Scientist: How does a small helical binder cover a largely hydrophobic surface while accommodating the charged and polar groups scattered across it? That is the problem at this site on a tail assembly chaperone from Actinomycetaceae.

The target sequence is: MTTPNQNTTVLTLATIRKDAPKPAEERTFIFRIAQGKEITFGDALRWTGERALRAKPLIDALTGDGVELGVNQAMKYWLSEEDYAELAAADMSAIDRLTLFKQVVSWATAGLSVGE

The starting minibinder, 92 residues long, is: SDDEDDEEDKEELEKLKKELEKMINNPEGASDLEILKAMSRVIRFAEKNNLIDSSLLKFSYKVYLKIPSPQFKNIMLFMIYYVGAEILEKKQ

Co-folded model of the target and the binder:
């Protein structure tokens, strides 16, 4: 049983409801960089659409450098500031970062490819 | 033969791309989410059959330009970079 911090005042719909149904599963992708260091990607499909990336120069440069820069900017947009700082400091190669990104995108879009 | 199977896969990929082109060229015919789903199917089919290349990357950008919703444009951009990352890894 998890108990919230009693010094925190939060008024949410869940706090008001005594028998509120739990929300549908909240989808997150967790990457463990090292022991005790985890970063969390939220479900980008559920974002409200206020944050378009300004990516025209990156797309126009369909080269390796443009793709690497675009991937890093996408992860910066996707992650919290603290989590992105952890990722940026990690001892990871450019290929490691591309591989991580591919796995996060594959996870985020997994339900979109289901055929009927 | 393997050559015959490869040609069938290329033809199926082009069919999927043409279907998506019809969706983006008829804005009253498909929602942004339906377009995104179709693009995901194109990319996954291409990946499964080793057909990801710069032509697919350029096609993905064309689709990106037709999606007005900022959230779905972000997802489409992530898919474009997914395709680009796959191309870079295969050049190793």
């Amino acid at each position: 049983m998890t108990t919230p911090n009693q010094n925190t005042t939060v008024l949410t719909l869940a706090t008001i409801r005594k028998d509120a149904p739990k929300p549908a599963e909240e989808r997150t992708f967790i990457f463990r960089i090292a022991q005790g260091k985890e970063i969390t990607f939220g479900d980008a499909l559920r974002w409200t659409g206020e944050r378009a990336l300004r990516a025209k120069p990156l797309i126009d440069a369909l080269t390796g450098d443009g793709v690497e820069l675009g991937v890093n900017q996408a992860m910066k947009y996707w992650l919290s500031e603290e989590d992105y700082a952890e990722l940026a400091a990690a001892d990871m190669s450019a290929i490691d970062r591309l591989t991580l990104f591919k796995q996060v995108v594959s996870w985020a879009t997994a339900g979109l490819s289901v055929g009927e | 033969s393997d050559d015959e199977d490869d040609e069938e896969d290329k033809e199926e990929l082009e069919k999927l791309k043409k279907e998506l082109e019809k969706m983006i060229n008829n804005p009253e015919g498909a929602s942004d989410l339906e377009i995104l789903k179709a693009m995901s199917r194109v990319i996954r089919f291409a990946e499964k059959n080793n057909l990801i290349d710069s032509s697919l990357l350029k096609f993905s950008y064309k689709v990106y330009l037709k999606i007005p919703s900022p959230q779905f444009k972000n997802i489409m951009l992530f898919m474009i970079y997914y395709v680009g990352a796959e191309i870079l890894e295969k050049k190793q």

Colleague: All structures and binding changes here are computed predictions, with no laboratory measurement behind them. Each mutant is built on the best design so far, the template, and compared with it.

Scientist: What does L36W do in the binder's helix 2?

Colleague: It gives a large predicted loss. Leucine only grazes target L45 and L112. Tryptophan rests against target T109 and L112, but binder K37 and S40 lose contact with L112, and S40 loses its hydrogen bond to target S113. The ring may displace its neighbours.

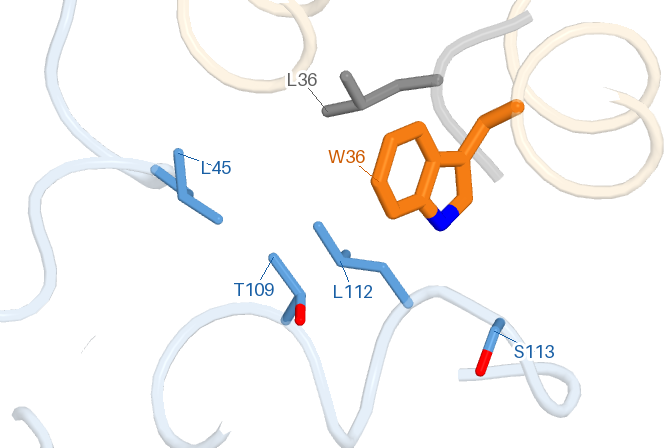
L36W near target L45, T109, L112 and S113, with the old side chain gray, the new one orange and target residues blue. Only one of the repeated predictions is pictured each time, with dashes for its possible hydrogen bonds; the description keeps to bonds found in a majority of the models.

Scientist: And N74L, in helix 4?

Colleague: The modelled interface improves, and this becomes the template. Asparagine hydrogen-bonds to the backbone of target R51 and L53, whereas leucine nestles against target W47, A52, A55 and Y77. Burying a nonpolar side chain among these rings and methyl groups probably outweighs the lost bonds.

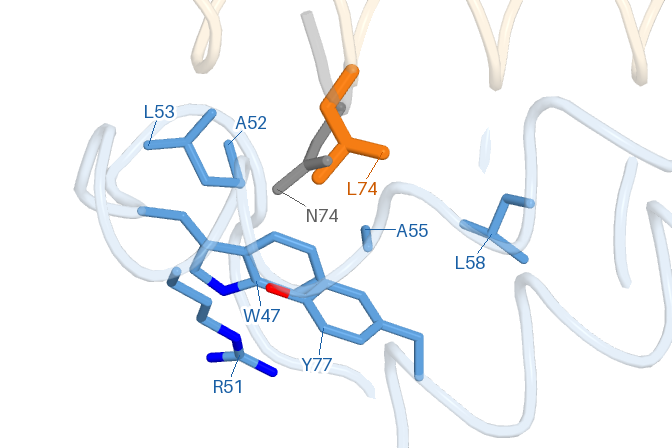
N74L among target W47, R51, A52, L53, A55 and Y77.

Scientist: What about R44N+Y64E, in helices 2 and 3?

Colleague: The pair is predicted to impair binding severely. In the template, binder R44 hydrogen-bonds to target T109, S113 and the S106 backbone, while binder Y64 contacts target I59. The mutant has no reliable docking arrangement. Shorter reach or a new charge beside a hydrophobic residue could be responsible.

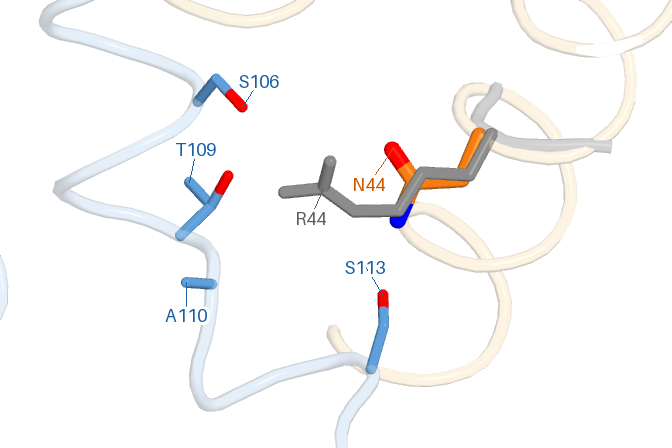
R44N, overlaid on the template's pose, near target S106, T109 and S113.

Scientist: How does G84K fare in helix 4?

Colleague: It is expected to reduce affinity. Glycine scarcely reaches target V67; lysine lies against it and hydrogen-bonds to the target D65 backbone. However, binder Y64 loses target I59, and binder L77 and Y81 lose interactions with target L58, suggesting that making room for lysine disturbs the fit.

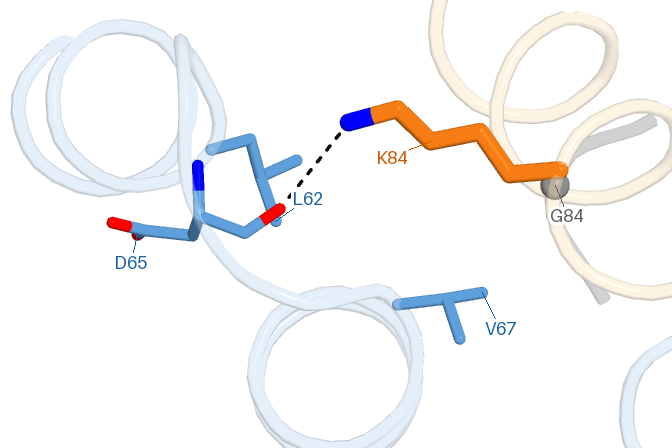
G84K beside target L62, D65 and V67.

Scientist: And L77W+E89D, on the same helix?

Colleague: The modelled interface deteriorates sharply. Tryptophan extends leucine's contact with target L58 to I59 and A74, but binder Y81 loses its bond to the L58 backbone. Aspartate keeps the salt bridge to target K102 while giving up glutamate's packing and its hydrogen bonds to target T99. The two effects cannot be separated here.

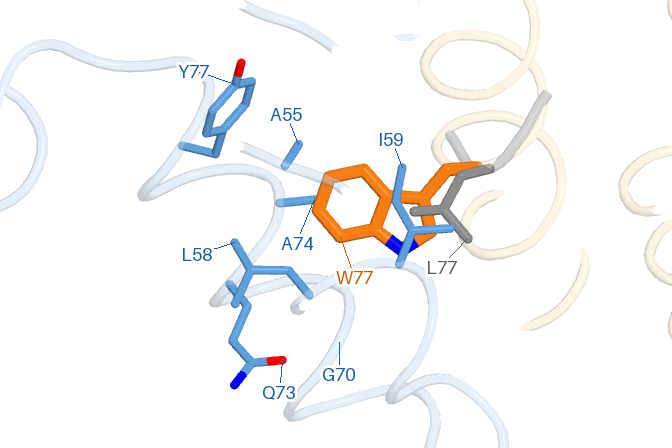
L77W near target L58, I59 and A74.

Scientist: What happens with P70F+L88K, at opposite ends of helix 4?

Colleague: A large loss is predicted. Proline touches target L53, and phenylalanine adds A52 and K56. Lysine retains leucine's contact with target L98 but loses V67, and binder Y81's bond to target L58 disappears. A charge in a hydrophobic spot may be costly, though either mutation could contribute.

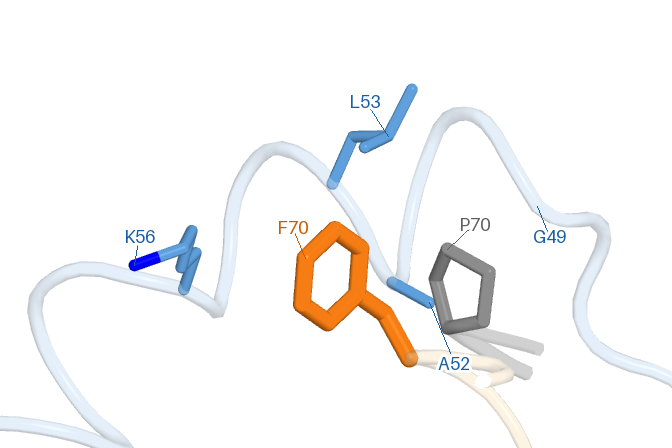
P70F beside target A52, L53 and K56.

Scientist: What about F78V, in the middle of that helix?

Colleague: It is predicted to be deleterious. Phenylalanine sits among target W47, A74, W78 and F101, while valine reaches only the tryptophans. The smaller side chain probably leaves this aromatic pocket underfilled.

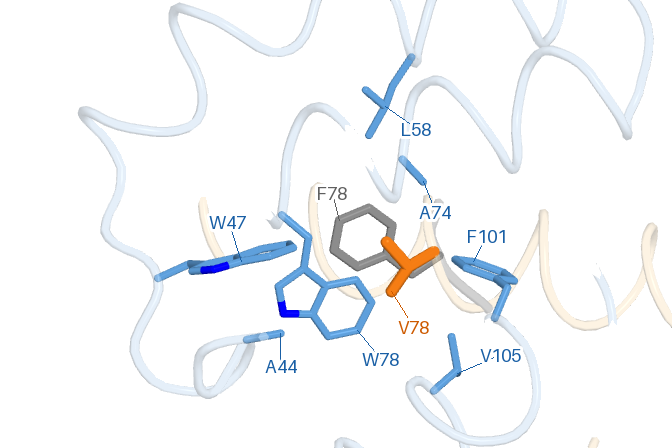
F78V among target W47, A74, W78 and F101.

Scientist: Back in helix 2, what does L36Y+K37F do?

Colleague: Expected affinity falls steeply. Both positions keep their template contact with target L112; tyrosine adds packing and a backbone hydrogen bond at target T109, and phenylalanine adds target S113. Yet binder F78 loses target F101, so the added bulk may shift the binder's seating.

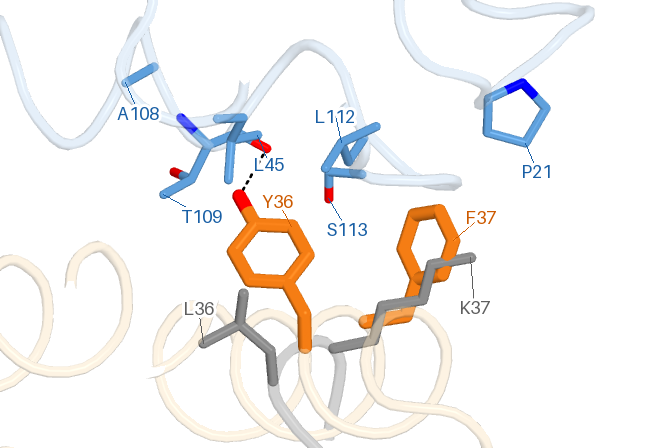
L36Y+K37F near target T109, L112 and S113.

Scientist: And L74R+E86Q, in helix 4?

Colleague: That is predicted to be strongly deleterious, with no dependable bound geometry. Arginine brings charge to where leucine meets target W47, A52, A55 and Y77, and glutamine cannot form glutamate's salt bridge to target K102. Either change is a plausible cause.

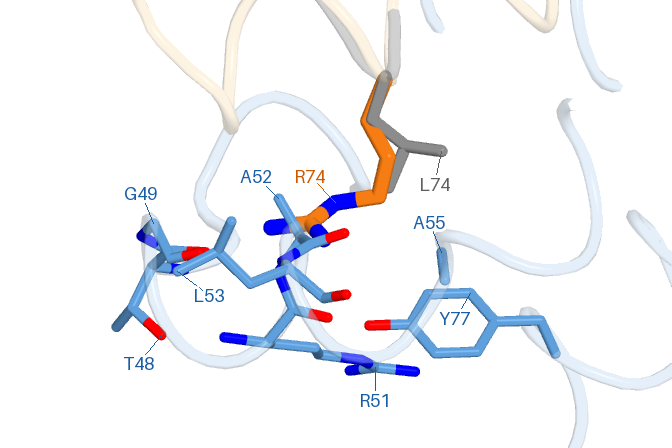
L74R, overlaid on the template's pose, near target A52, A55 and Y77.

Scientist: How about L33A+E47N, in helix 2?

Colleague: The predicted loss is large. Binder L33 only brushes target L112, as binder E47 does target K102, and neither replacement makes a lasting contact. Such marginal contacts do not explain the result.

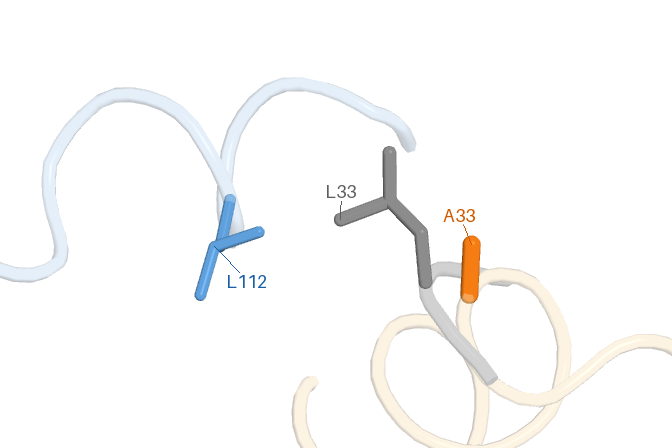
L33A near target L112.

Scientist: What does L33N+L36Y give?

Colleague: The modelled interface deteriorates greatly. Asparagine loses leucine's faint touch on target L112, while tyrosine keeps L112 and adds target T109. Binder K37 leaves L112, and binder S40 loses its bond to target S113. The resemblance to L36W suggests crowding, although tyrosine's own effect is not isolated.

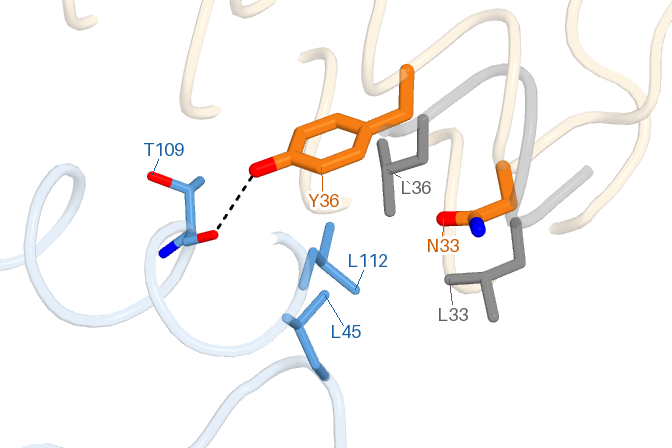
L33N+L36Y near target L45, T109 and L112.

Scientist: And E86Y alone, in helix 4?

Colleague: It is expected to reduce affinity drastically. Glutamate pairs with target K102, whereas the tyrosine mutant cannot be placed on the target with confidence. Lost charge, added bulk or both may be to blame.

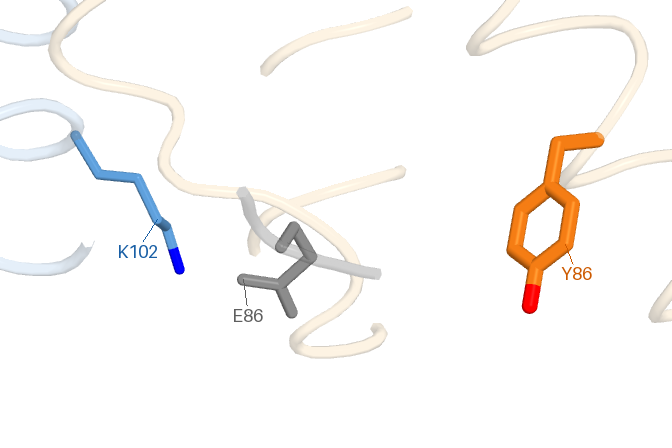
E86Y, overlaid on the template's pose, beside target K102.

Scientist: What about L77F?

Colleague: This is also a large predicted loss. Phenylalanine keeps leucine's contact with target L58 and adds A74, so the contacts alone offer no explanation. Taken with the tryptophan mutant, it hints that aromatic rings fit this helix 4 position poorly.

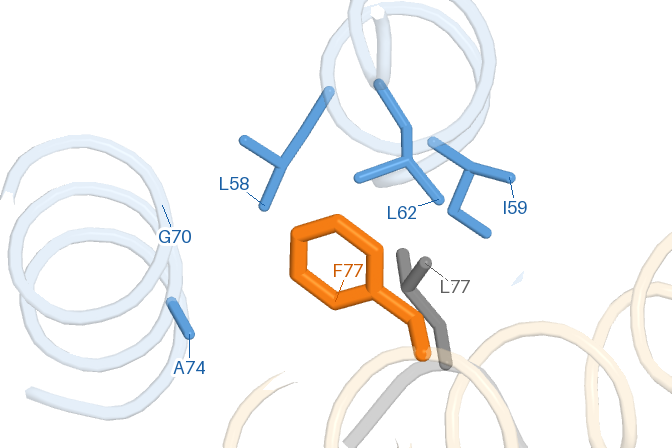
L77F near target L58, L62 and A74.

Scientist: How does E89V fare, near the end of helix 4?

Colleague: It is predicted to be neutral, so the template stays. Glutamate's salt bridge to target K102 and hydrogen bonds to target T99 vanish, while valine lies against target I95 and L98. Hydrophobic contact apparently compensates.

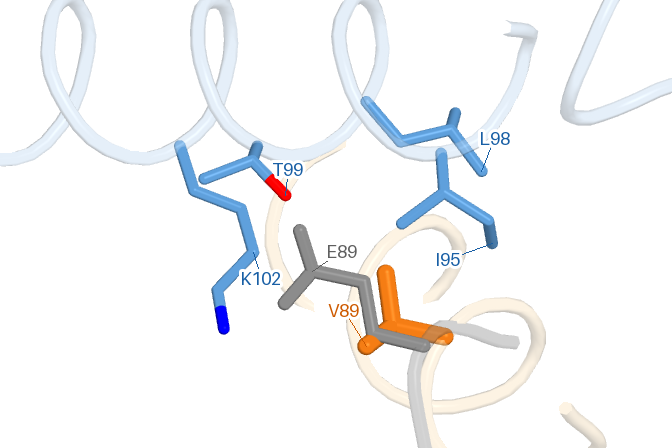
E89V among target I95, L98, T99 and K102.

Scientist: And S40V+Y82F, in helices 2 and 4?

Colleague: The pair is predicted to improve binding and becomes the template, retaining N74L. Valine trades serine's hydrogen bond to target S113 for packing against L112 and S113. Phenylalanine keeps tyrosine's contacts with target K102 and V105. Binder R44 and F78 gain packing against target S106 and L58 respectively, though binder Y64 loses target I59. Removing hydroxyls may make burial cheaper, but neither mutation can be credited alone.

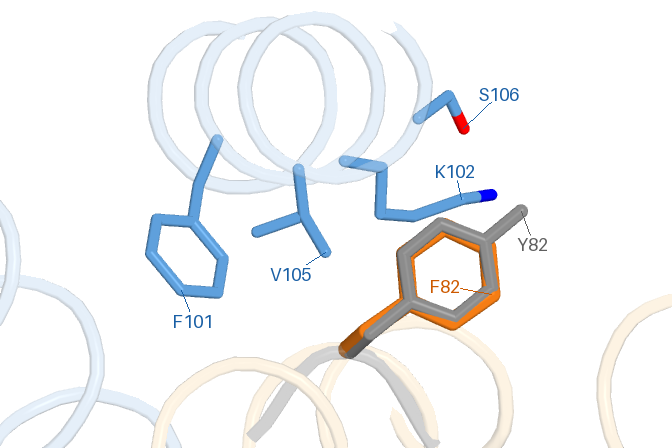
Y82F beside target F101, K102, V105 and S106.

Scientist: What does K48R do in helix 2?

Colleague: Predicted binding is essentially unchanged, and the mutation is not kept. Neither side chain holds a contact with the target, and the positive charge is conserved.

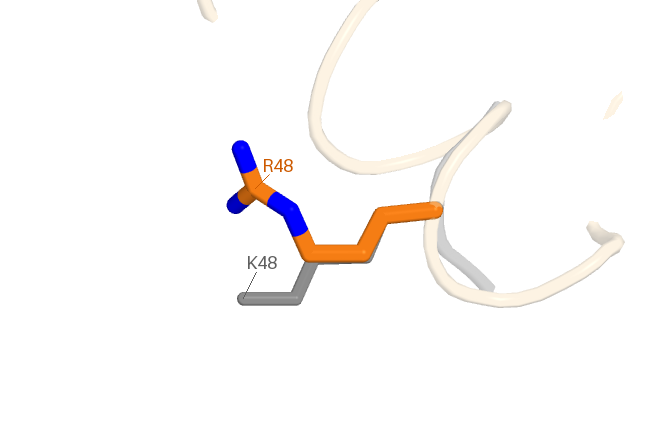
K48R, with no target residue close enough to be drawn.

Scientist: And E12K, in helix 1?

Colleague: The charge reversal is predicted to be neutral, leaving the template in place. Neither residue engages the target consistently. Binder P70, M79 and Y81 lose some packing, without evident cost.

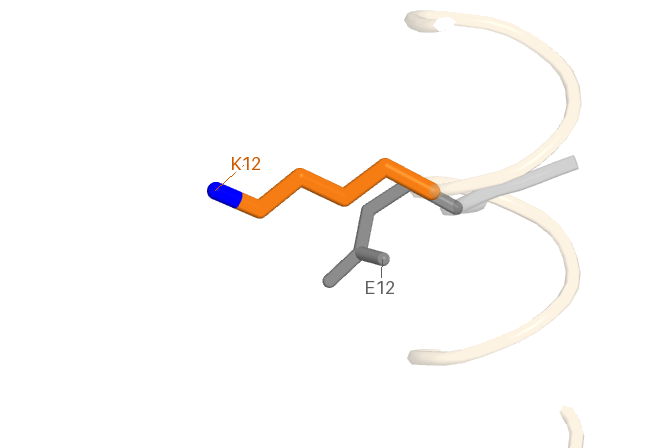
E12K, with no target residue within drawing range.

Scientist: What about A85F, in helix 4?

Colleague: It is predicted to impair binding heavily. Alanine's methyl group tucks against target L98 and K102, and the mutant has no trustworthy pose. There is probably too little room for a ring.

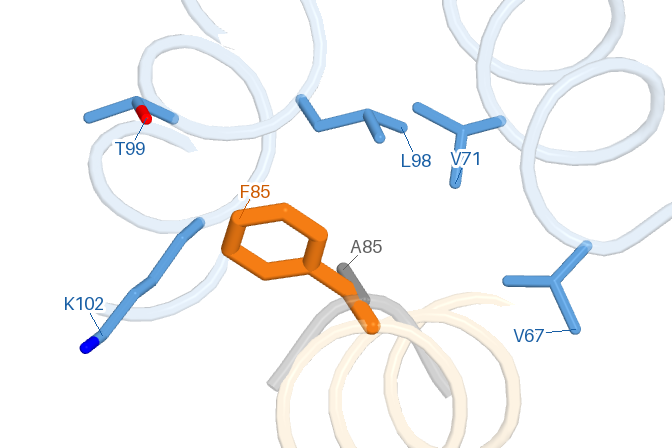
A85F near target V67, V71, L98 and K102.

Scientist: Which design comes out best overall?

Colleague: The one carrying S40V+N74L+Y82F, with a large predicted gain over the start and a confidently modelled interface.

Its sequence is: SDDEDDEEDKEELEKLKKELEKMINNPEGASDLEILKAMVRVIRFAEKNNLIDSSLLKFSYKVYLKIPSPQFKLIMLFMIYFVGAEILEKKQ

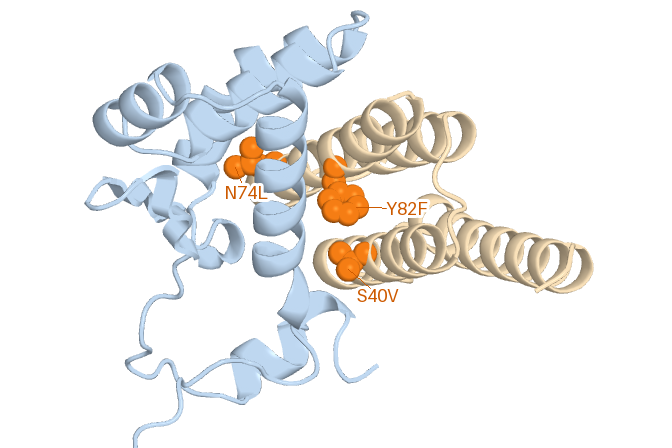
The whole final complex, with the target pale blue, the binder pale orange and the S40V, N74L and Y82F side chains as orange spheres.

Scientist: So what does this target want from a binder?

Colleague: The predictions favor a closely fitted hydrophobic face on helix 4. That means leucine at binder position 74, against target W47 and Y77; phenylalanine at 78, in the aromatic pocket; leucine at 77; and small residues at 84 and 85. Binder Y81 hydrogen-bonds to the target backbone at L58 and L62, while binder F82 and L88 extend the nonpolar face. Glutamate is favored at 86, opposite target K102, whereas 89 accepts glutamate or valine.

On helix 2, the favored arrangement has binder L36, K37 and V40 against target L112, with binder R44 reaching target S106; the benefit of V40 and F82 is supported only as a pair. The predictions argue against aromatic bulk at binder positions 36, 77, 85 and 86, lysine at 84 and shrinking 78. More tentatively, since the evidence comes from paired mutations, they also disfavor positive charge at 74 and 88.